# Nanobody swaps against a bacterial MAE-28990/MAE-18760-like HEPN domain-containing protein

Target sequence: MEELKRLEELTEMDEKHRLVGAICGAVPSLERMHDVLSKERLNGQVPEVIRNQFNVARNMALYTYYFYALAPEVNLKTYTLIEHALKLKTKPEKHMMLARLLRAALRNGWISDAGFRHIDNPSQDNEWCKAMLKSIPELRNSQAHGSSMLIGDCIDHISICADFINQLFPDDKSGQ

Starting nanobody, numbered sequentially along the chain: EVQLVESGGGLVQAGGSLRLSCVASGIILVFKIVAWYRQPPGNERDWVATIRSRDTYYADSVKGRFTVSRDNAKNTLYLQMNSLEPEDTATYYCWDFFNNIWGQGTLVTVSS

Computed backbone of the complex, before any changes:
């Protein structure tokens, strides 16, 4: 059960990190989290409104050091960022559901398994992108409805979000 | 709707190798902290290995012999077990830490 933090607890590491550390062999350091997050960047071609909101997401992720339960909110923000970036890229004339936007991105070749750093051996069939098409709309809807299903570490959501959005808006030398 | 299904267990001679699989549905493994645990006959579950993002962690008893990996495209977790010993005999489980979801397990028997 989450309670309002006491004033003196506001600048202390969230104790949930110790529980996770017992399984992973280490607790985070704020300096390491900042270093990791500082390397997650969007291309300059990404619209400013998206870049600003991505920085909000990175700051929220950093503050999970102090409040671990903030991590699901970071995850939700990455899903809404992906949706917003897709709408800016596709410029649909009428409302399109996230699932349709994702299918359009794959069909148009804007995203592929090769564009994601977490995929070591990208397939020509884009197996991960196809799985993502099925999962992200459900995850977004579940979080938006206040689901109690917990989703773990938010750093990978930030990284995957960046890879997704950077593929939609590649830098000039890669955007031919 | 969330499921973890282990497979790949069986009978193997000491010194042999075996690869276990854990197929996930209803969750995306790359977003999760996922672990292998094992339960020797008549004993409690012991931690074996954990994968978090790209980092892997191992119990001292299995370091250098076992390797945990994840195929993100197939949403599948693996445990490669080499140089197996009779004391590795156990039911092996994959576990989603944050949601406290366990698979049903796969039995590994290592004979001398």
């Amino acid at each position: 059960m989450e309670e309002l933090k006491r004033l003196e607890e506001l600048t202390e590491m969230d104790e949930k990190h110790r529980l996770v550390g017992a399984i992973c062999g280490a607790v985070p350091s704020l300096e390491r989290m900042h270093d990791v997050l500082s390397k997650e960047r969007l291309n300059g071609q990404v619209p400013e409104v998206i870049r600003n909101q991505f920085n909000v997401a990175r700051n929220m992720a950093l503050y999970t050091y102090y409040f671990y339960a903030l991590a699901p909110e970071v995850n939700l923000k990455t899903y809404t960022l992906i949706e917003h970036a897709l709408k800016l890229k596709t410029k649909p004339e009428k409302h399109m559901m996230l699932a349709r936007l994702l299918r359009a991105a794959l069909r148009n070749g804007w995203i592929s398994d090769a564009g994601f750093r977490h995929i070591d051996n990208p397939s020509q069939d884009n197996e991960w992108c196809k799985a993502m098409l099925k999962s992200i709309p459900e995850l977004r809807n579940s979080q938006a409805h206040g689901s109690s299903m917990l989703i773990g570490d938010c750093i990978d959501h930030i990284s995957i979000c960046a890879d997704f959005i950077n593929q939609l808006f590649p830098d000039d030398k890669s955007g031919q | 709707e969330v499921q973890l299904v282990e497979s790949g267990g069986g009978l193997v001679q000491a010194g042999g190798s075996l690869r276990l699989s854990c197929v996930a549905s209803g969750i995306i493994l790359v977003f999760k902290i996922v672990a292998w645990y094992r339960q020797p006959p008549g004993n409690e579950r012991d931690w074996v290995a954990t994968i978090r993002s790209r980092d892997t962690y191992y119990a001292d008893s299995v370091k250098g012999r076992f390797t945990v990996s994840r195929d993100n495209a197939k949403n599948t977790l693996y445990l490669q077990m080499n140089s197996l010993e009779p004391e590795d005999t156990a039911t092996y489980y994959c576990w989603d830490f944050f949601n406290n979801i366990w698979g049903q397990g796969t039995l590994v028997t290592v004979s001398s």

Every complex here is modeled, and every binding outcome is a prediction rather than a measurement.

## Candidate 1: glutamate in place of Lys32, leucine in place of Phe98

The starting nanobody has no reliable placement, so the contacts of Lys32 (CDR1) and Phe98 (CDR3) are unknown. Predicted affinity increases, making this the best design so far. Leu98 lies against the target's Leu150, Ile151 and Gly152, while Glu32 finds no lasting partner. Leucine may suit this nonpolar loop, though either swap could be responsible.

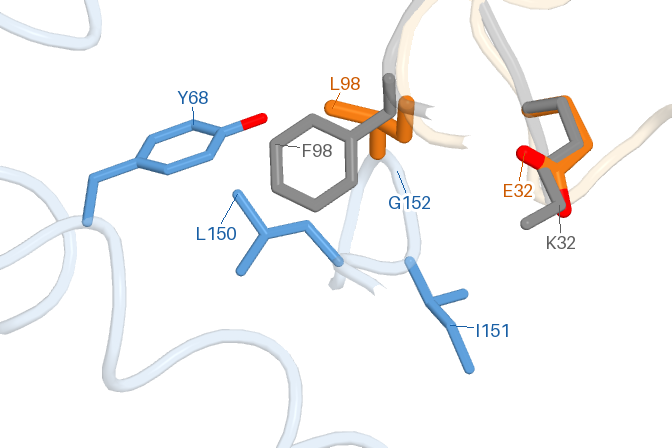
Leu98 and Glu32 replace Phe98 and Lys32 near target Tyr68 and Leu150–Gly152, with old side chains gray, new ones orange and the target blue. In every panel, a dashed line is a polar contact in that particular model; the text follows the consensus of the predictions, so the two can differ.

## Candidate 2: isoleucine in place of both Val30 and Arg52

Val30 (CDR1) rests on target His118, and Arg52 (CDR2) grazes target Val20, Cys24 and Asp153. The candidate scores below the best design so far and is dropped. Its placement is uncertain; losing a positive charge near Asp153 may contribute.

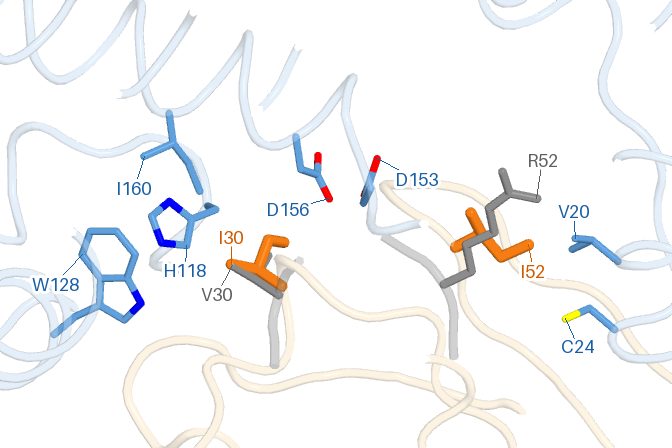
Isoleucines replace Val30 and Arg52 near target His118, Cys24 and Asp153.

## Candidate 3: glutamate in place of Phe31, methionine in place of Ile33, arginine in place of Tyr57

In CDR1, Phe31 lies against target Asp156, His157 and Ile160 and shares a backbone hydrogen bond with Asp153, while Ile33 touches target Val20. Tyr57 (CDR2) covers target Cys24. Predicted affinity decreases sharply, and the swaps are discarded. No dependable complex emerges, perhaps because charges replace both packing rings, with Glu31 beside the acidic Asp156.

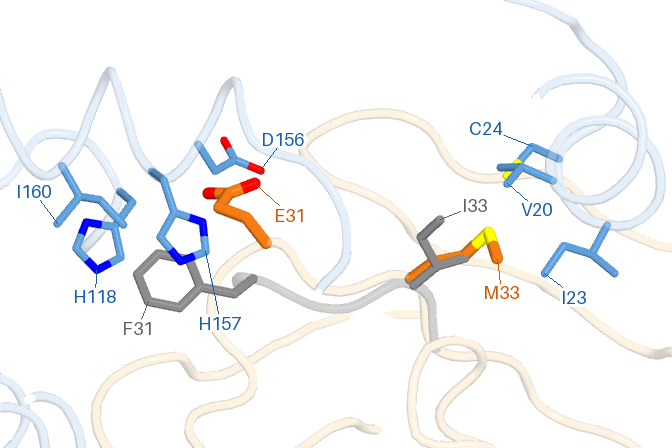
Glu31 and Met33 replace Phe31 and Ile33, overlaid on the earlier pose near target Val20, Asp156 and Ile160.

## Candidate 4: glycine in place of Arg52, isoleucine in place of Phe97

Arg52 sits lightly near target Asp153, and Phe97 (CDR3) presses on the target's helical Val20 and Ile23. This version is predicted to bind far more weakly and is set aside. Its position is unresolved. Isoleucine may cover the hydrophobic patch poorly, and glycine may loosen CDR2.

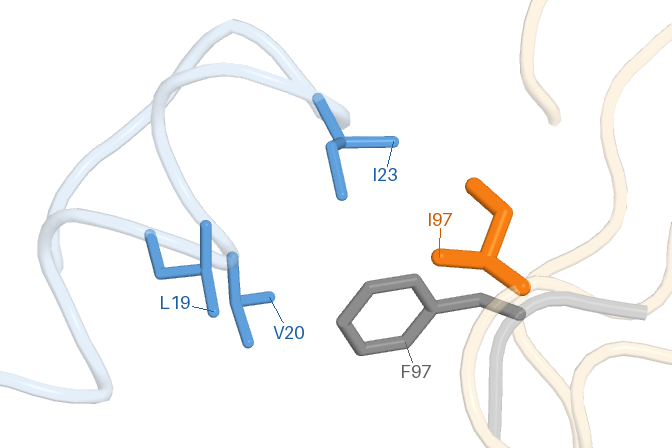
Ile97 replaces Phe97 beside target Leu19, Val20 and Ile23.

## Candidate 5: leucine in place of Arg54, serine in place of Leu98

Arg54 (CDR2) forms a salt bridge with target Asp156, and Leu98 lines the target's Leu150–Gly152 loop. Predicted affinity is essentially unchanged, so candidate 1 stays. Leu54 has no stable contact, but Ser98 hydrogen-bonds to the backbone of Leu150 and Gly152. Binder Ile33 gains target Cys24, and Phe97 gains Leu150. Gains and losses may cancel.

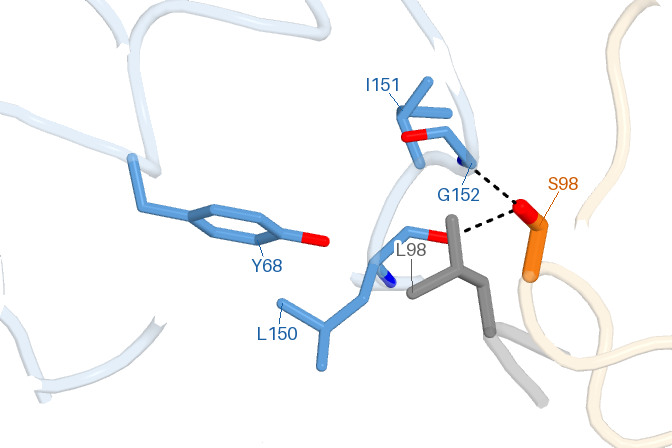
Ser98 replaces Leu98 beside target Tyr68 and Leu150–Gly152.

## Candidate 6: phenylalanine in place of Ile33, serine in place of Arg52, glycine in place of Ser53

Ile33 meets target Val20, Arg52 skims Asp153, and Ser53 (CDR2) hydrogen-bonds to target Asp156. The combination is expected to hurt binding and is not kept. The model cannot place it reliably. Glycine lacks the hydroxyl that suits Asp156, and phenylalanine may crowd the site.

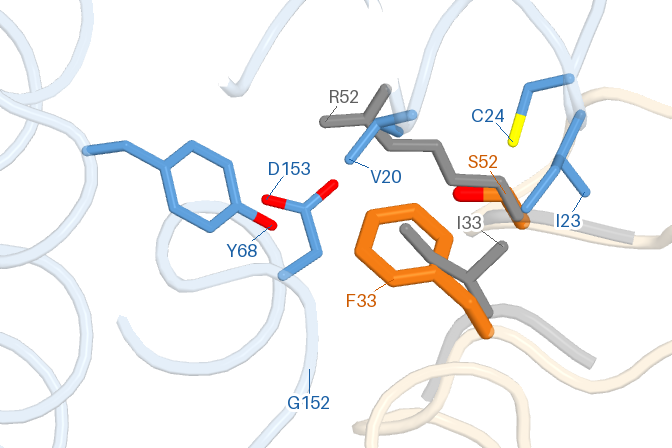
Phe33 and Ser52 replace Ile33 and Arg52 near target Val20, Cys24 and Asp153.

## Candidate 7: glutamine in place of Arg52, phenylalanine in place of Tyr57

Both CDR2 residues reach target Cys24, Tyr57 more firmly. The candidate scores far below the best design so far and is dropped. With the pose uncertain, contacts cannot explain why removing only a charge and a hydroxyl costs so much.

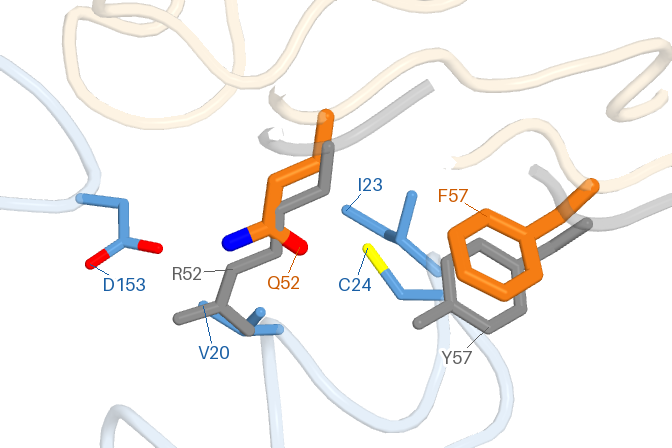
Gln52 and Phe57 replace Arg52 and Tyr57 near target Cys24 and Asp153.

## Candidate 8: asparagine in place of Ile28, aspartate in place of Arg52

Ile28 (CDR1) leans on target Ser135 and Leu139, and Arg52 borders target Asp153. These swaps are predicted to impair binding severely, leaving candidate 1 in place. No clear docking results. Asparagine gives up hydrophobic surface, and Asp52 may repel Asp153.

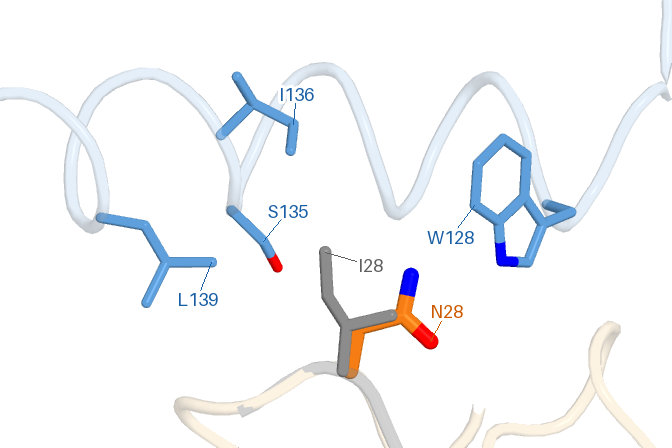
Asn28 replaces Ile28, overlaid on the earlier pose near target Trp128, Ser135 and Leu139.

## Candidate 9: leucine in place of Ile28, asparagine in place of Leu98

Ile28 contacts target Ser135 and Leu139, while Leu98 follows target Leu150–Gly152. The pair is predicted to improve binding and becomes the best design so far. Leu28 now touches Trp128 and Ser135. Asn98 keeps the loop contacts and hydrogen-bonds to target Tyr68, although binder Trp95 leaves target Ile23. Leucine's shape, the new bond or both may help.

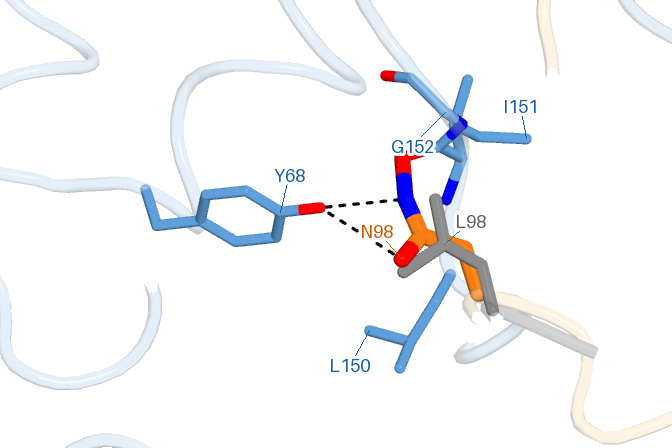
Asn98 replaces Leu98 beside target Tyr68 and Leu150–Gly152.

## Candidate 10: tyrosine in place of Phe31, glutamate in place of Arg54

Phe31 sits against target Asp156, His157 and Ile160. Arg54, in the current model, forms a salt bridge with target Asp120 and bonds to the Arg117 backbone. The candidate scores level with candidate 9, which stays. Tyr31 preserves the ring's contacts and adds target Ile136, while Glu54 engages nothing consistently. Extra packing might offset the lost bridge.

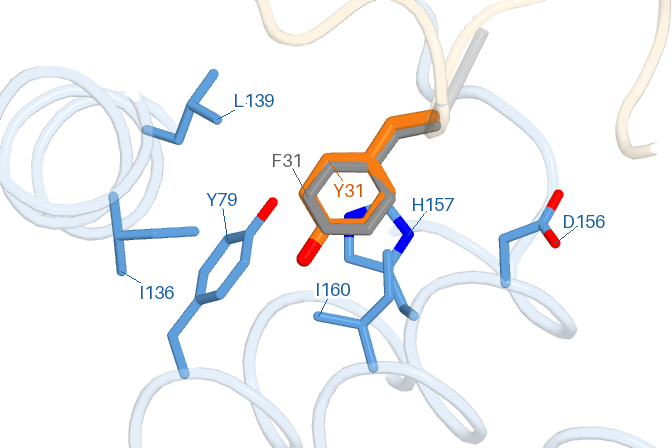
Tyr31 replaces Phe31 among target Ile136, Asp156, His157 and Ile160.

## Candidate 11: tyrosine in place of Phe31, tryptophan in place of Tyr57

Phe31 has the same partners as before, and Tyr57 rests on target Cys24. Predicted affinity increases, and both swaps carry forward. Tyr31 reproduces phenylalanine's contacts, while Trp57 packs against Cys24 and hydrogen-bonds to its backbone. Binder Leu28 gains target Leu139, and Asn98 loses Gly152. The indole's bond is a plausible cause, though it is not tested alone.

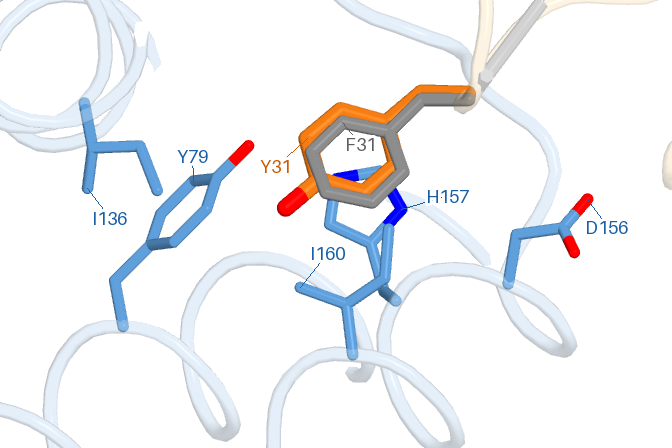
Tyr31 replaces Phe31 near target Tyr79, Asp156, His157 and Ile160.

## Candidate 12: isoleucine in place of both Gly26 and Leu28, asparagine in place of Asp55

In CDR1, Gly26 brushes target Leu139, and Leu28 spans target Trp128, Ser135 and Leu139. Asp55 (CDR2) has no regular partner. This design is predicted to bind more weakly and is dropped. None of the new residues holds a contact. Binder Glu32 gains target Ile151, but Val30 loses target Trp128 and Ala73 loses target Glu127. The β-branched isoleucines may reshape CDR1.

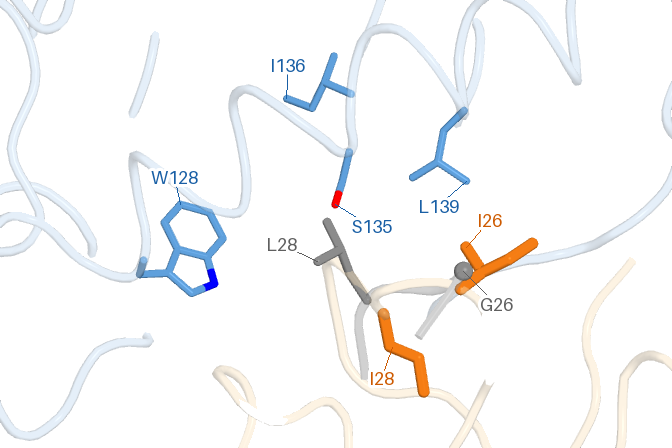
Isoleucines replace Gly26 and Leu28 near target Trp128, Ser135 and Leu139.

## Candidate 13: arginine in place of Tyr31, threonine in place of Ser53, valine in place of Asn98

Tyr31 lies on target Asp156, His157 and Ile160, and Ser53 bonds to Asp156. Asn98 bonds to target Tyr68 and the Ile151 backbone. Predicted affinity decreases steeply, so candidate 11 stays. The complex becomes ill-defined, possibly because position 31 loses its ring and valine cannot make asparagine's side-chain bonds.

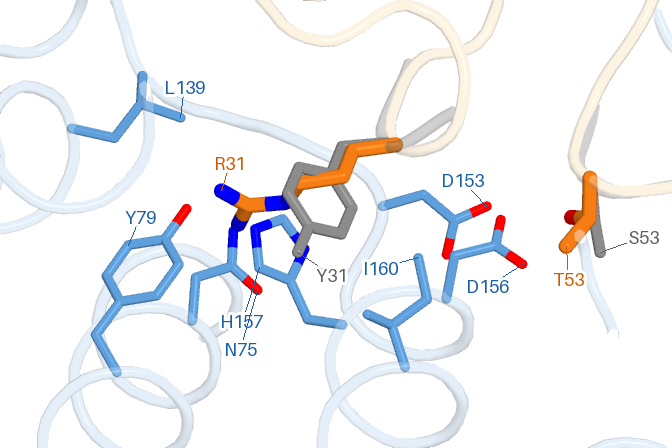
Arg31 and Thr53 replace Tyr31 and Ser53, overlaid on the earlier pose near target Asp153, Asp156 and His157.

## Candidate 14: tryptophan in place of Gly26, glutamate in place of Ile27, tyrosine in place of Glu32

These CDR1 residues touch little: Gly26 grazes target Leu139, Ile27 has no persistent contact, and Glu32 skims target Ile151 and Gly152. The candidate scores above the best design so far and replaces it. Trp26 meets target Leu150, Tyr32 covers Leu150–Gly152, and Glu27 touches Ser135 and forms a salt bridge with target Lys134. Binder Leu28 trades Leu139 for Ala131 and Met132, and Ile33 leaves Val20. Added aromatic packing and charge pairing may both contribute.

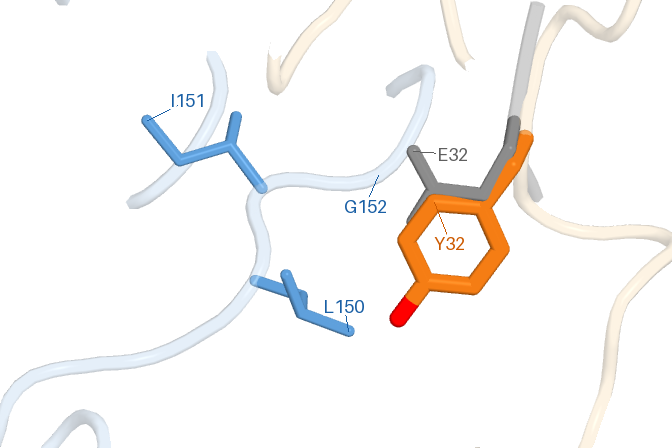
Tyr32 replaces Glu32 beside target Leu150, Ile151 and Gly152.

## Candidate 15: aspartate in place of Ser53, serine in place of Trp57

Ser53 hydrogen-bonds to target Asp156, while Trp57 covers target Cys24 and Gly25 and bonds to the Cys24 backbone. The swaps are expected to hurt binding greatly and are discarded. The nanobody shifts: Asp53 lands on target Ile155, Ser57 scarcely reaches target Ala26, and binder Trp26 leaves Leu150. Repulsion from Asp156 and the missing indole are both plausible causes.

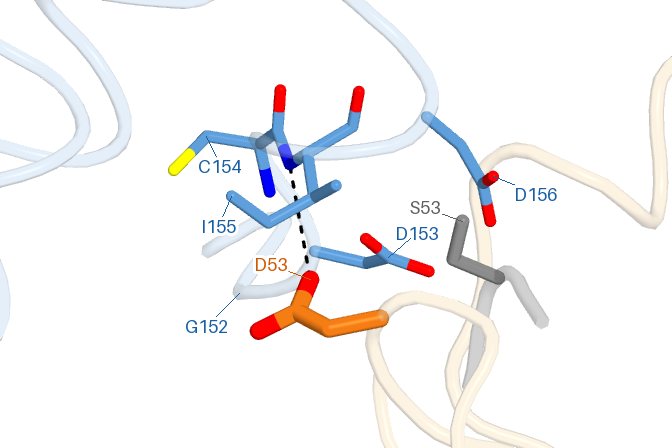
Asp53 replaces Ser53 near target Asp153, Ile155 and Asp156, with the old binder overlaid on the new pose.

## What the predictions favor

Candidate 14 is the overall best. It is predicted to bind far more tightly than the start, with moderate confidence in its interface.

Final sequence: EVQLVESGGGLVQAGGSLRLSCVASWELLVYYIVAWYRQPPGNERDWVATIRSRDTWYADSVKGRFTVSRDNAKNTLYLQMNSLEPEDTATYYCWDFNNNIWGQGTLVTVSS

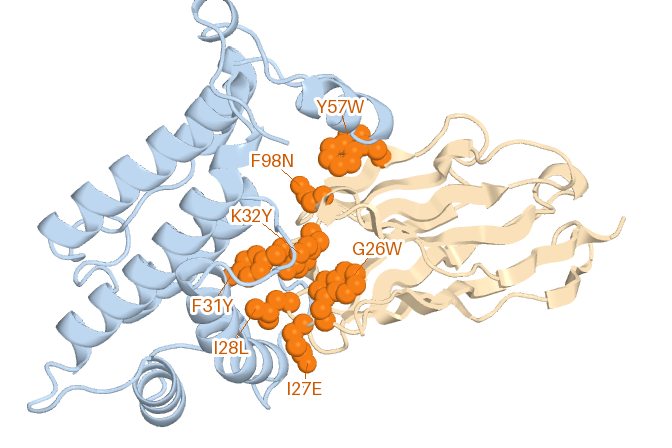
The final complex shows the target pale blue, the binder pale orange and side chains changed from the start as orange spheres.

Because swaps always come in groups, preferences at single positions are inferences. The predictions favor broad CDR1 packing: leucine at 28 against the target's Trp128–Ile136 helix, an aromatic ring at 31 against His157 and Ile160, and rings at 26 and 32 on the Leu150 loop. Binder Phe97 and Trp57 cover the target's hydrophobic stretch from Leu19 to Cys24.

Polar groups fit where they have partners: binder Glu27 with target Lys134, Ser53 with Asp156, Asn98 with Tyr68, and Arg52 with Asp153, a salt bridge in the final model. Every candidate lacking Arg52 scores lower, whereas Arg54 appears more replaceable. The predictions disfavor charges at 31, acids at 52 or 53, a polar residue at 28, and smaller side chains at 57 or 97.